The binder covers a patch of carbon monoxide dehydrogenase from an Acidobacteriota bacterium (the sequence may be a single domain of it). The patch consists of a helical stretch, hydrophobic at one end and polar and basic at the other, with a strand and loop alongside. The binder is an 88-residue minibinder with three helices.

Target: MKIEGSHLFKSPGEKVWNCLIDPQVLARCIPGCEKLELAGEDSYNAVLKIGIGALKGTFISHIRLQDKQPLSQYKLVVEGEGGLGFLKGEGLIRLAASGAETNVSYSGEVQIGGLIASVGQRMLQGFAKQTISRFFSSLARETEVASESALTSNN

Starting binder: HNSKPDKKERKKLVKEFVKLYKKYAKKFDKLFEKLDKEATEEVHDQIDKLQAEFAKEFEKILKKLLKAGATEKHLEKMFEKADREAYP

This is the structural model for those sequences.
């Protein structure tokens, strides 16, 4: 299953980058995330509650950020499994900053197996896009909070 | 082999599920198109509500399928059939 899209942030590239690589921010932004723990350098273990219709389950996921080029791009590698199936994926995350705005684009592929895979690629792609859209909406709010903190506090 | 599942009842329930899936797939597609154009919290809430409605109706059919001896493989084939008919 191919996944691609973009999101325009009304925040400078540095703030967007810092939120994207901050596990505490990620834990708040990932829909269904109950736990996100550092497992090593740029590596995380996550517990996710995921569901499509009556098919609900807990996924244990391993997440790695690779080939980081600060303020520019990184590769995301994810693999997870639970009672309803498994997923393995990788993608490229790219930032393009222009003044006070930052466009984040993503492109990748996910392999899905088990009962969840039977839901069908079109439906799965739709729910994946919704999940990603919610992630970016939450992340945008985090970049706005970081902006407000910078305006009102001394570093 | 120890349980003799009601294959006739399962076929009936599969047909019922395919109708349900096609109905909700059309509704989901419209909301996913809205999401692509404008990712608002209102659109997200509409998708969540629709998913809850689908889940409620699907659960009724799923319980009957399991009682009629449906296996995970039967459910996989059922979803594949429903997806093919919804997106020919």
């Amino acid at each position: 299953m191919k996944i691609e899209g973009s999101h325009l942030f009304k925040s400078p590239g540095e703030k967007v980058w810092n939120c994207l690589i901050d596990p505490q921010v990620l834990a708040r932004c990932i829909p269904g995330c109950e736990k996100l723990e550092l497992a090593g350098e740029d590596s995380y273990n996550a517990v996710l509650k995921i569901g499509i219709g009556a098919l609900k389950g807990t996924f244990i996921s391993h997440i790695r950020l690779q080939d980081k080029q600060p303020l520019s791009q990184y590769k995301l590698v994810v693999e997870g499994e639970g009672g309803l199936g498994f997923l393995k994926g990788e993608g490229l995350i790219r930032l393009a900053a222009s003044g006070a705005e930052t466009n984040v684009s993503y492109s990748g592929e996910v392999q899905i197996g088990g009962l969840i895979a039977s839901v069908g690629q079109r439906m799965l792609q739709g729910f994946a896009k919704q999940t990603i859209s919610r992630f970016f909406s939450s992340l945008a709010r985090e970049t706005e909070v970081a902006s407000e903190s910078a305006l009102t506090s001394n570093n | 082999h120890n349980s003799k599942p009601d294959k006739k009842e399962r076929k009936k329930l599969v047909k019922e599920f395919v109708k349900l899936y096609k109905k909700y797939a059309k509704k989901f597609d419209k909301l996913f198109e809205k999401l692509d154009k404008e990712a608002t919290e209102e659109v997200h809430d509409q998708i969540d509500k629709l998913q809850a409605e689908f889940a409620k109706e699907f659960e009724k059919i799923l319980k009957k399928l399991l009682k009629a001896g449906a296996t995970e493989k039967h459910l996989e084939k059922m979803f594949e059939k429903a997806d093919r008919e919804a997106y020919p």

All structures and binding effects here are computed estimates that only experiments could confirm. Each trial makes its substitutions in the template, meaning the best design so far.

## Trial 1: K4P

Against the target, the K4P form is predicted to perform on a par with the template. Position 4 lies in the binder's N-terminal loop, where neither lysine nor proline keeps hold of the target. Proline restricts the backbone, which seems to matter little here. The starting design remains the template.

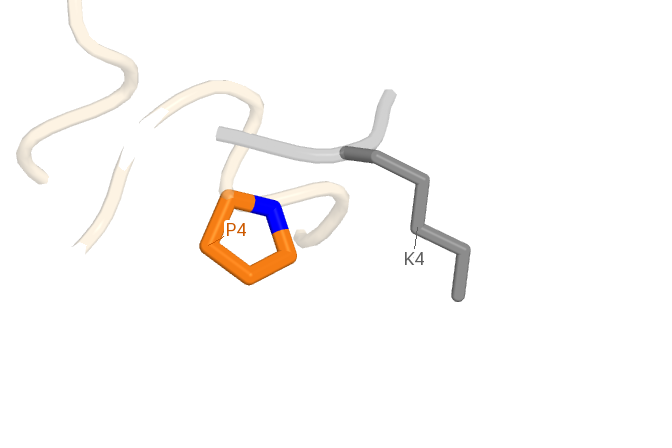
K4P, with the old binder laid onto the new pose and no target residue near enough to draw; close-ups show old side chains in gray, new ones in orange and target residues in blue. Each close-up shows one of several predicted models, with close polar atoms joined by dashes; a bond that most other predictions lack is treated as absent in the text.

## Trial 2: D29H and E41Q

D29H and E41Q in the binder: predicted binding is about level with the template. Position 29 in helix 1 only grazes target R122, and position 41 in helix 2 only grazes target R134, both before and after. Removing acids near arginines could be costly, but these contacts are probably too marginal to count. Neither substitution is kept.

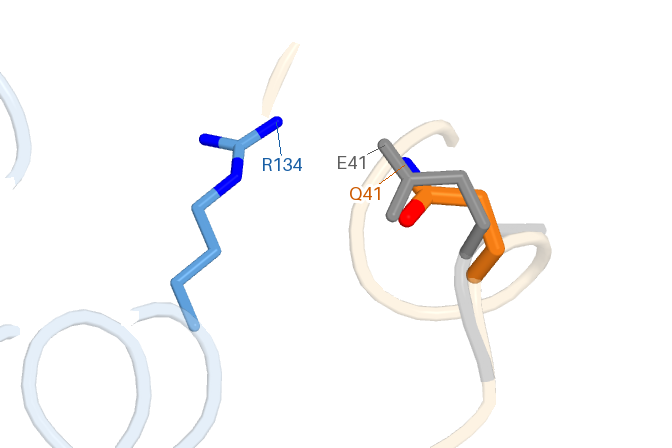
E41Q beside target R134.

## Trial 3: A55L

With A55L in place, the target is predicted to be engaged less well than by the template. The alanine, in helix 2, rests against target G53. Leucine meets target I52 instead, and binder F79 loses target L55, although binder L75 picks up target L115. Glycine lets a helix approach very closely, so the larger side chain probably disturbs a snug fit. Alanine stays.

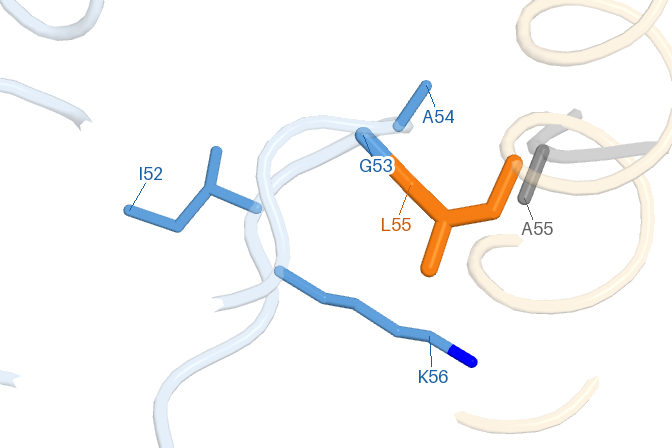
A55L with target I52, G53, A54 and K56.

## Trial 4: F32I and H44D

The form carrying F32I and H44D is predicted to perform far worse than the template. In helix 1, F32 covers target G126 and F127, whereas isoleucine reaches only G126. In helix 2, H44 lies against target Q130, S133 and R134 and hydrogen-bonds to S133. Aspartate gives up S133, instead hydrogen-bonding to Q130 and forming a salt bridge with R134.

Both new side chains are smaller, and the salt bridge may be poor compensation for the lost coverage. Either substitution could be responsible, and both are dropped.

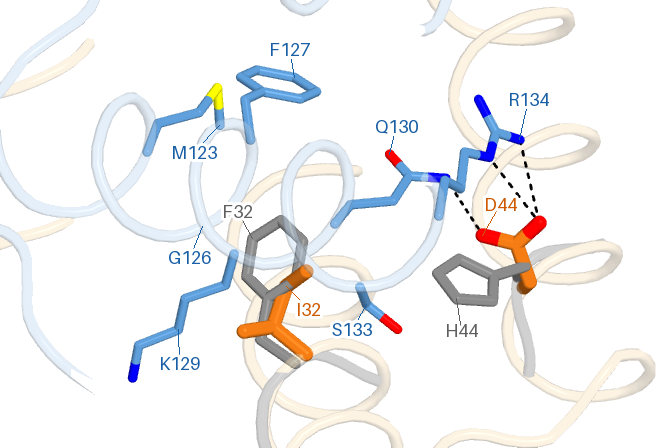
F32I and H44D among target M123, G126, F127, K129, Q130, S133 and R134.

## Trial 5: F28V

F28V in the binder: predicted to be a poorer binder than the template. The helix 1 phenylalanine spans target M123 and F127, while valine keeps only M123. Binder Y24 also comes into contact with M123, but that does not replace the lost contact with F127. This single substitution suggests that the hydrophobic patch needs a side chain with the reach of a ring. F28 stays.

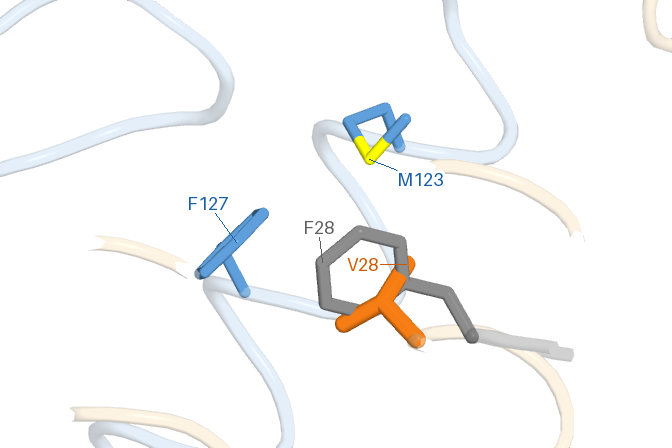
F28V facing target M123 and F127.

## Trial 6: H44Q and Y87E

With H44Q and Y87E in place, the modelled engagement is about as good as the template's. Glutamine preserves the histidine's contacts with target Q130, S133 and R134, and extends the hydrogen bonding along that helix to S137. In the C-terminal loop, Y87 lies against target R122, which glutamate hardly reaches. Binder D29 now forms a salt bridge with that arginine.

Gains and losses may cancel, or both positions may simply tolerate these residues. The template is unchanged.

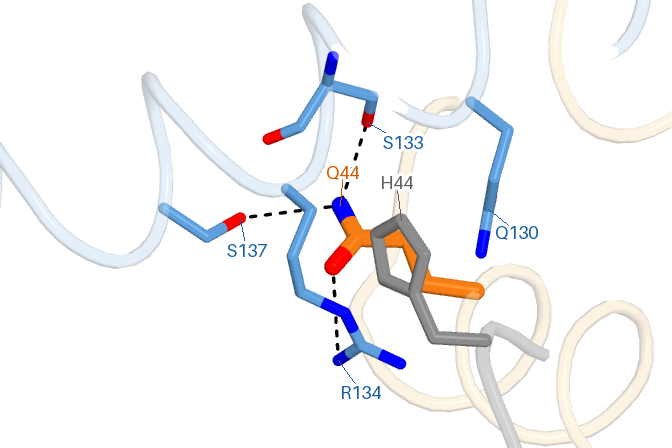
H44Q with target Q130, S133, R134 and S137.

## Trial 7: I47L

Against the target, the I47L form is expected to match the template. Both isomers sit against target Q130 from helix 2, so the branching of this hydrophobic side chain seems unimportant. The salt bridge between binder D29 and target R122 appears again without a net benefit. I47 is retained.

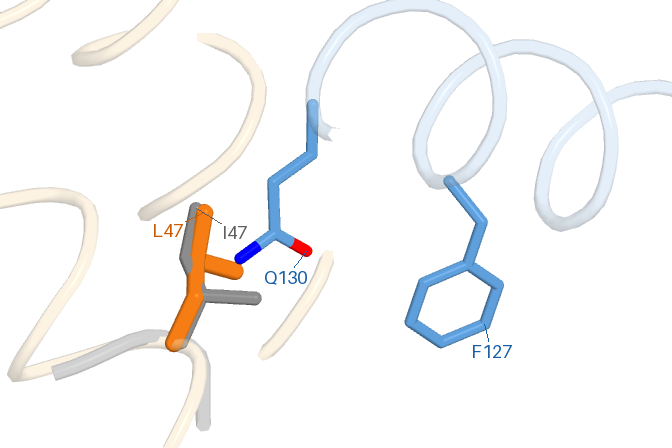
I47L near target F127 and Q130.

## Trial 8: L75I

L75I in the binder: likely on par with the template, by prediction. Leucine in helix 3 just brushes target L115, and isoleucine makes fuller contact. Binder D29 also pairs with target R122. The extra hydrophobic contact is apparently too modest to matter, and the substitution is not adopted.

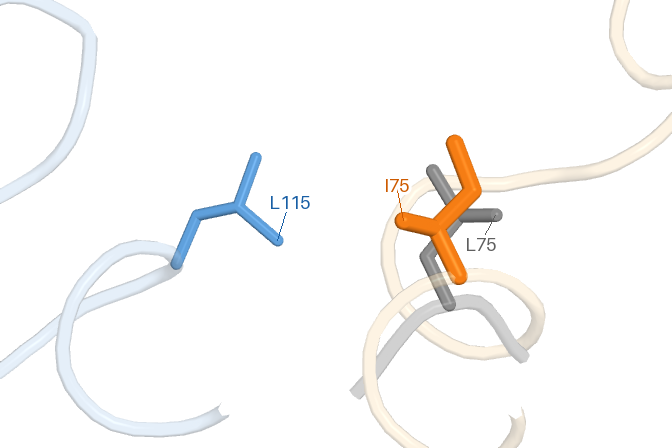
L75I next to target L115.

## Trial 9: F58V and E59H

With F58V and E59H in place, the target is predicted to be engaged about as well as by the template. In helix 2, F58 covers target A54 and L55, and valine keeps only A54. E59 skims target A54, while histidine has no lasting contact.

The interface also adjusts: binder F54 gains target A54 and binder Q51 bonds to the backbone of target G53, while binder F28 loses M123 and binder A55 loses G53. These trades may offset each other. Neither substitution is carried forward.

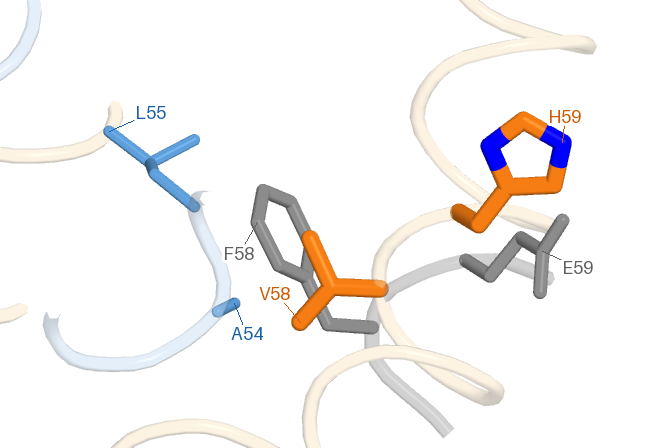
F58V and E59H beside target A54 and L55.

## Trial 10: E41D and A55Y

The form with E41D and A55Y is predicted to perform much worse than the template. Aspartate at 41 swaps a faint contact with target R134 for a salt bridge with target R141. Tyrosine at 55 leaves target G53 and lies against target L55. Binder F54 loses target G53, binder F58 loses target A54, and binder Y21 loses its hydrogen bond to the backbone of target V119.

The pattern suggests a bulky ring prying helix 2 away from the loop. That would agree with A55L, though E41D cannot be excluded as a cause. Both are discarded.

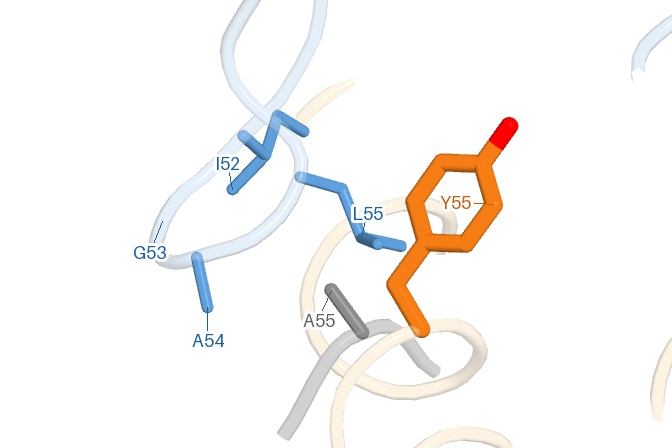
A55Y with target I52, G53, A54 and L55.

## Trial 11: Q51K

Q51K in the binder: computed to bind about as well as the template. The helix 2 glutamine touches target F127 and hydrogen-bonds to the backbone of target G51. Lysine keeps F127, adds target I52 and bonds to target Q130 instead, while binder F54 and A55 both lose target G53. Its long aliphatic stem and polar tip seem to provide an alternative of similar value. Q51 stays.

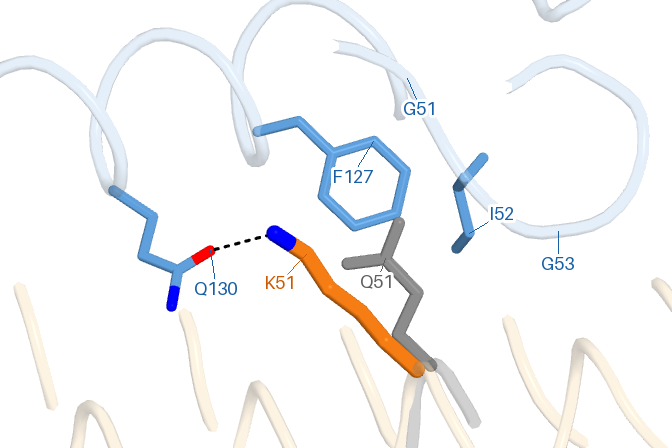
Q51K among target G51, I52, G53, F127 and Q130.

## Trial 12: H44E and D45E

With H44E and D45E in place, predicted engagement is comparable to the template's. Glutamate at 44 still lies across target Q130, S133 and R134, keeps a hydrogen bond to S133 and also bonds to S137. Lengthening the neighbouring acid at 45 costs its salt bridge with R134.

Histidine, glutamine and glutamate at 44 all reach S133, whereas the shorter aspartate does not, so length may matter more than charge. The template stays as it is.

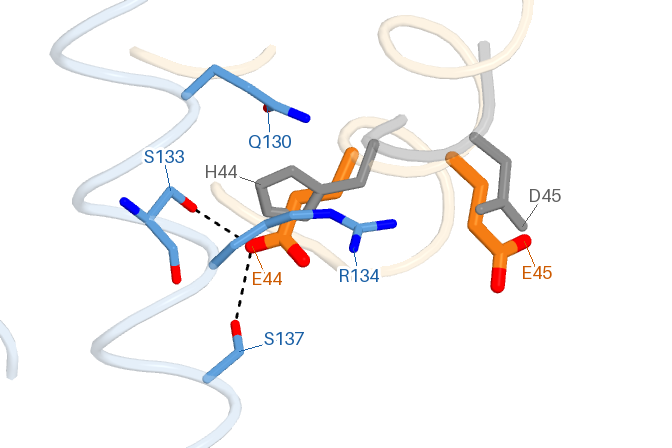
H44E and D45E facing target Q130, S133, R134 and S137.

## Trial 13: L35I

Against the target, the L35I form is predicted to do about as well as the template. This helix 1 residue shifts from target Q130 and S133 to K129 and Q130, and binder D36 also meets K129. Either aliphatic side chain seems able to lean on the stems of these polar residues. L35 is kept.

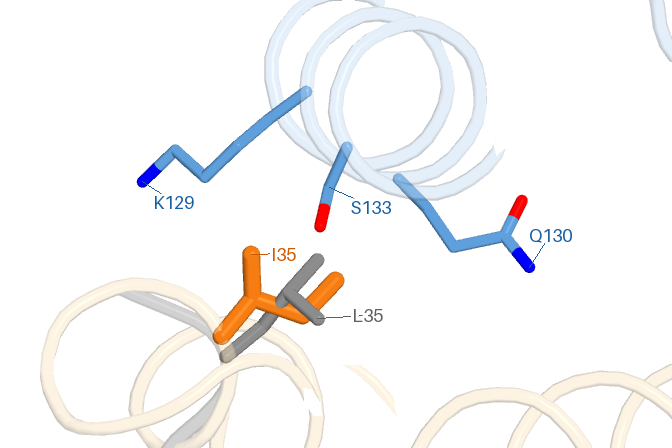
L35I with target K129, Q130 and S133.

## Trial 14: E72K and E80R

E72K and E80R in the binder: predicted to be a better binder than the template. Both glutamates sit in helix 3 and make only glancing contact, E72 with target L115 and E80 with target S118. K72 now hydrogen-bonds to the backbone of target G83, R80 settles against S118, and binder F79 gains target I52.

Long basic side chains can reach further and donate hydrogen bonds, which may secure this edge of the interface. Their separate contributions are unknown. Both go into the new template.

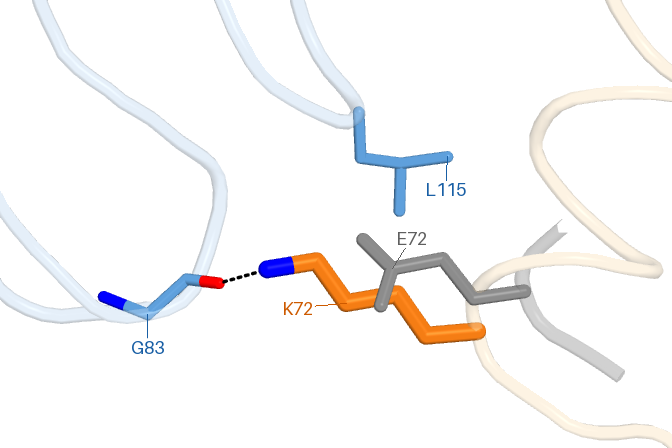
E72K near target G83 and L115.

## Trial 15: D6G and A55I

With D6G and A55I in place, the target is predicted to be engaged far less well than by the new template. Position 6, in the N-terminal loop, makes no stable contact as either residue. Isoleucine at 55 moves from target G53 to I52. Binder F54 and F58 lose G53 too, and F58 also loses target A54, although binder E59 gains G53.

Crowding at the loop is again a plausible cause, but this trial cannot separate it from an effect of the glycine. Neither is kept.

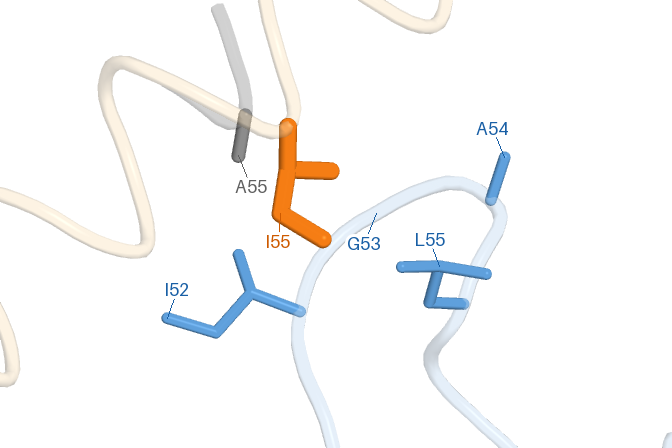
A55I beside target I52, G53, A54 and L55.

## Trial 16: K72N and Y87D

The form carrying K72N and Y87D is predicted to fall far below the template. Asparagine at 72 loses the lysine's hydrogen bond to the backbone of target G83 and only skims G83 and L115. Y87 in this template lies against target R122 and M123, and aspartate replaces that broad contact with a salt bridge to R122.

Y87E was tolerated alongside H44Q, which hints that losing K72 matters, but both the acid and the background differ here. Both substitutions are rejected.

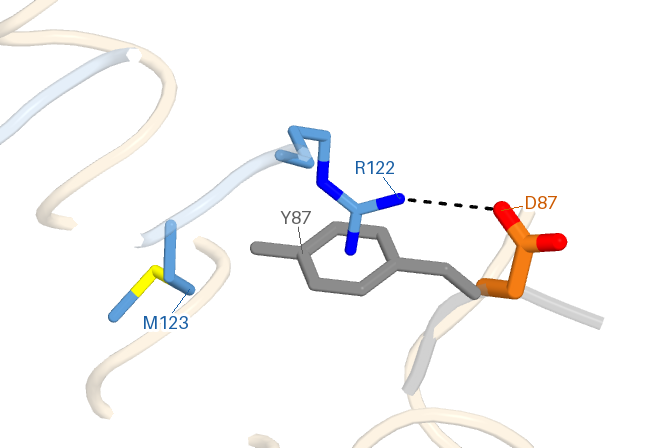
Y87D with target R122 and M123.

## Trial 17: A55I

A55I alone in the binder: predicted to bind more poorly than the template. Isoleucine again trades target G53 for I52, binder F54 and F58 lose G53, and F58 loses target A54. A new hydrogen bond from binder E59 to the backbone of target A54 does not make up for this.

The substitution is therefore unfavorable by itself, probably through its bulk. The contacts do not explain the steeper drop with D6G. Alanine stays.

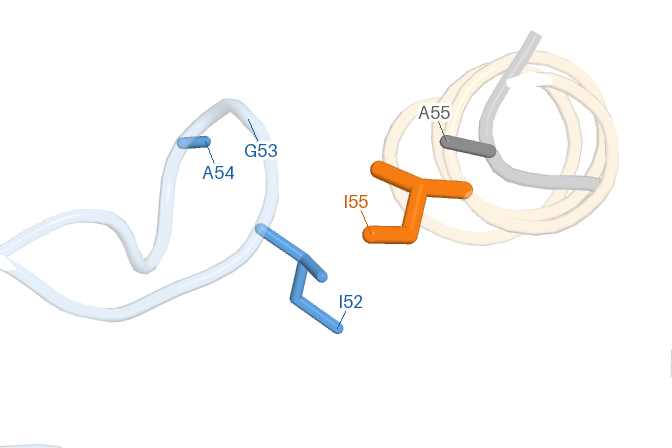
A55I against target I52, G53 and A54.

## Trial 18: Y21F

With Y21F in place, the target is predicted to be engaged better than by the template. The helix 1 tyrosine hydrogen-bonds to the backbone of target V119. Phenylalanine cannot make that bond and only lightly touches target V119 and M123, while binder E76 gains target S118.

The contacts alone do not explain the gain. Possibly, burying the hydroxyl among hydrophobic residues costs more than its bond returns. Y21F is carried forward.

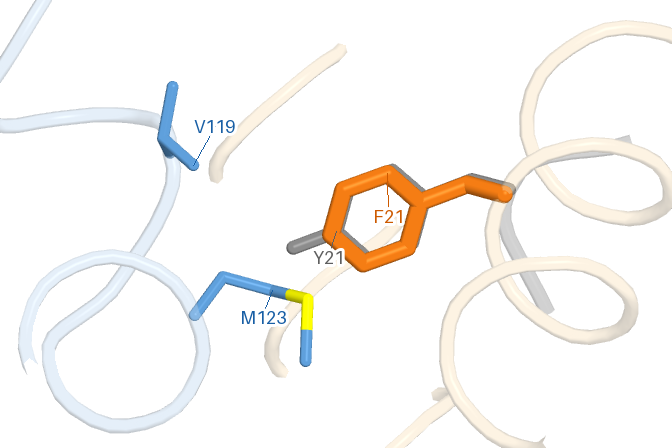
Y21F near target V119 and M123.

## The final design

The best design overall combines Y21F, E72K and E80R. It is predicted to bind far better than the starting design, with a confidently modelled interface.

Final binder: HNSKPDKKERKKLVKEFVKLFKKYAKKFDKLFEKLDKEATEEVHDQIDKLQAEFAKEFEKILKKLLKAGATKKHLEKMFRKADREAYP

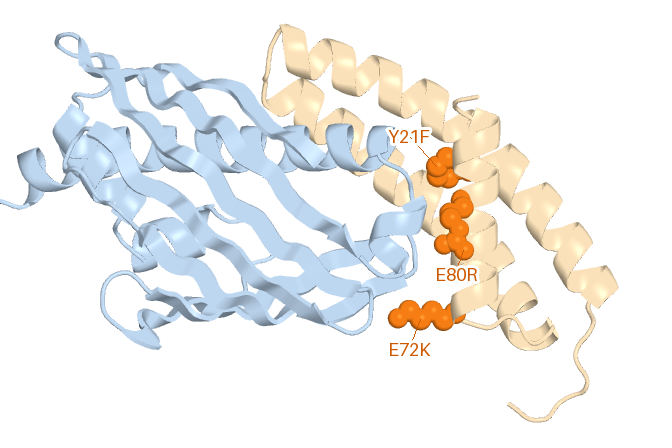
The final complex, with the target in pale blue, the binder in pale orange and the side chains that differ from the start as orange spheres.

## What this target wants

The predictions favor aromatic cover over target M123, G126 and F127, supplied by binder F28 and F32, with the clearest evidence for F28. Nearby, at binder position 21, they prefer phenylalanine to tyrosine. Binder F79 spans target I52, L55, L115, S118 and V119 in the model, although no trial tests it.

Opposite target G53, the predictions favor a small residue at binder position 55, since every design with leucine, isoleucine or tyrosine there fares worse than with alanine. On helix 3, they favor the long basic pair K72 and R80, which reach the backbone of target G83 and target S118.

The polar end appears to suit a side chain at binder position 44 long enough to reach target S133, with binder D48 bonding to target Q130 and R134. Binder positions 35, 47, 51 and 75 accept the alternatives tried. The predictions argue against adding bulk at 55, shrinking F28, or trading broad contact for a salt bridge: every design that introduces an aspartate to pair with a target arginine falls sharply, though always in the company of another substitution.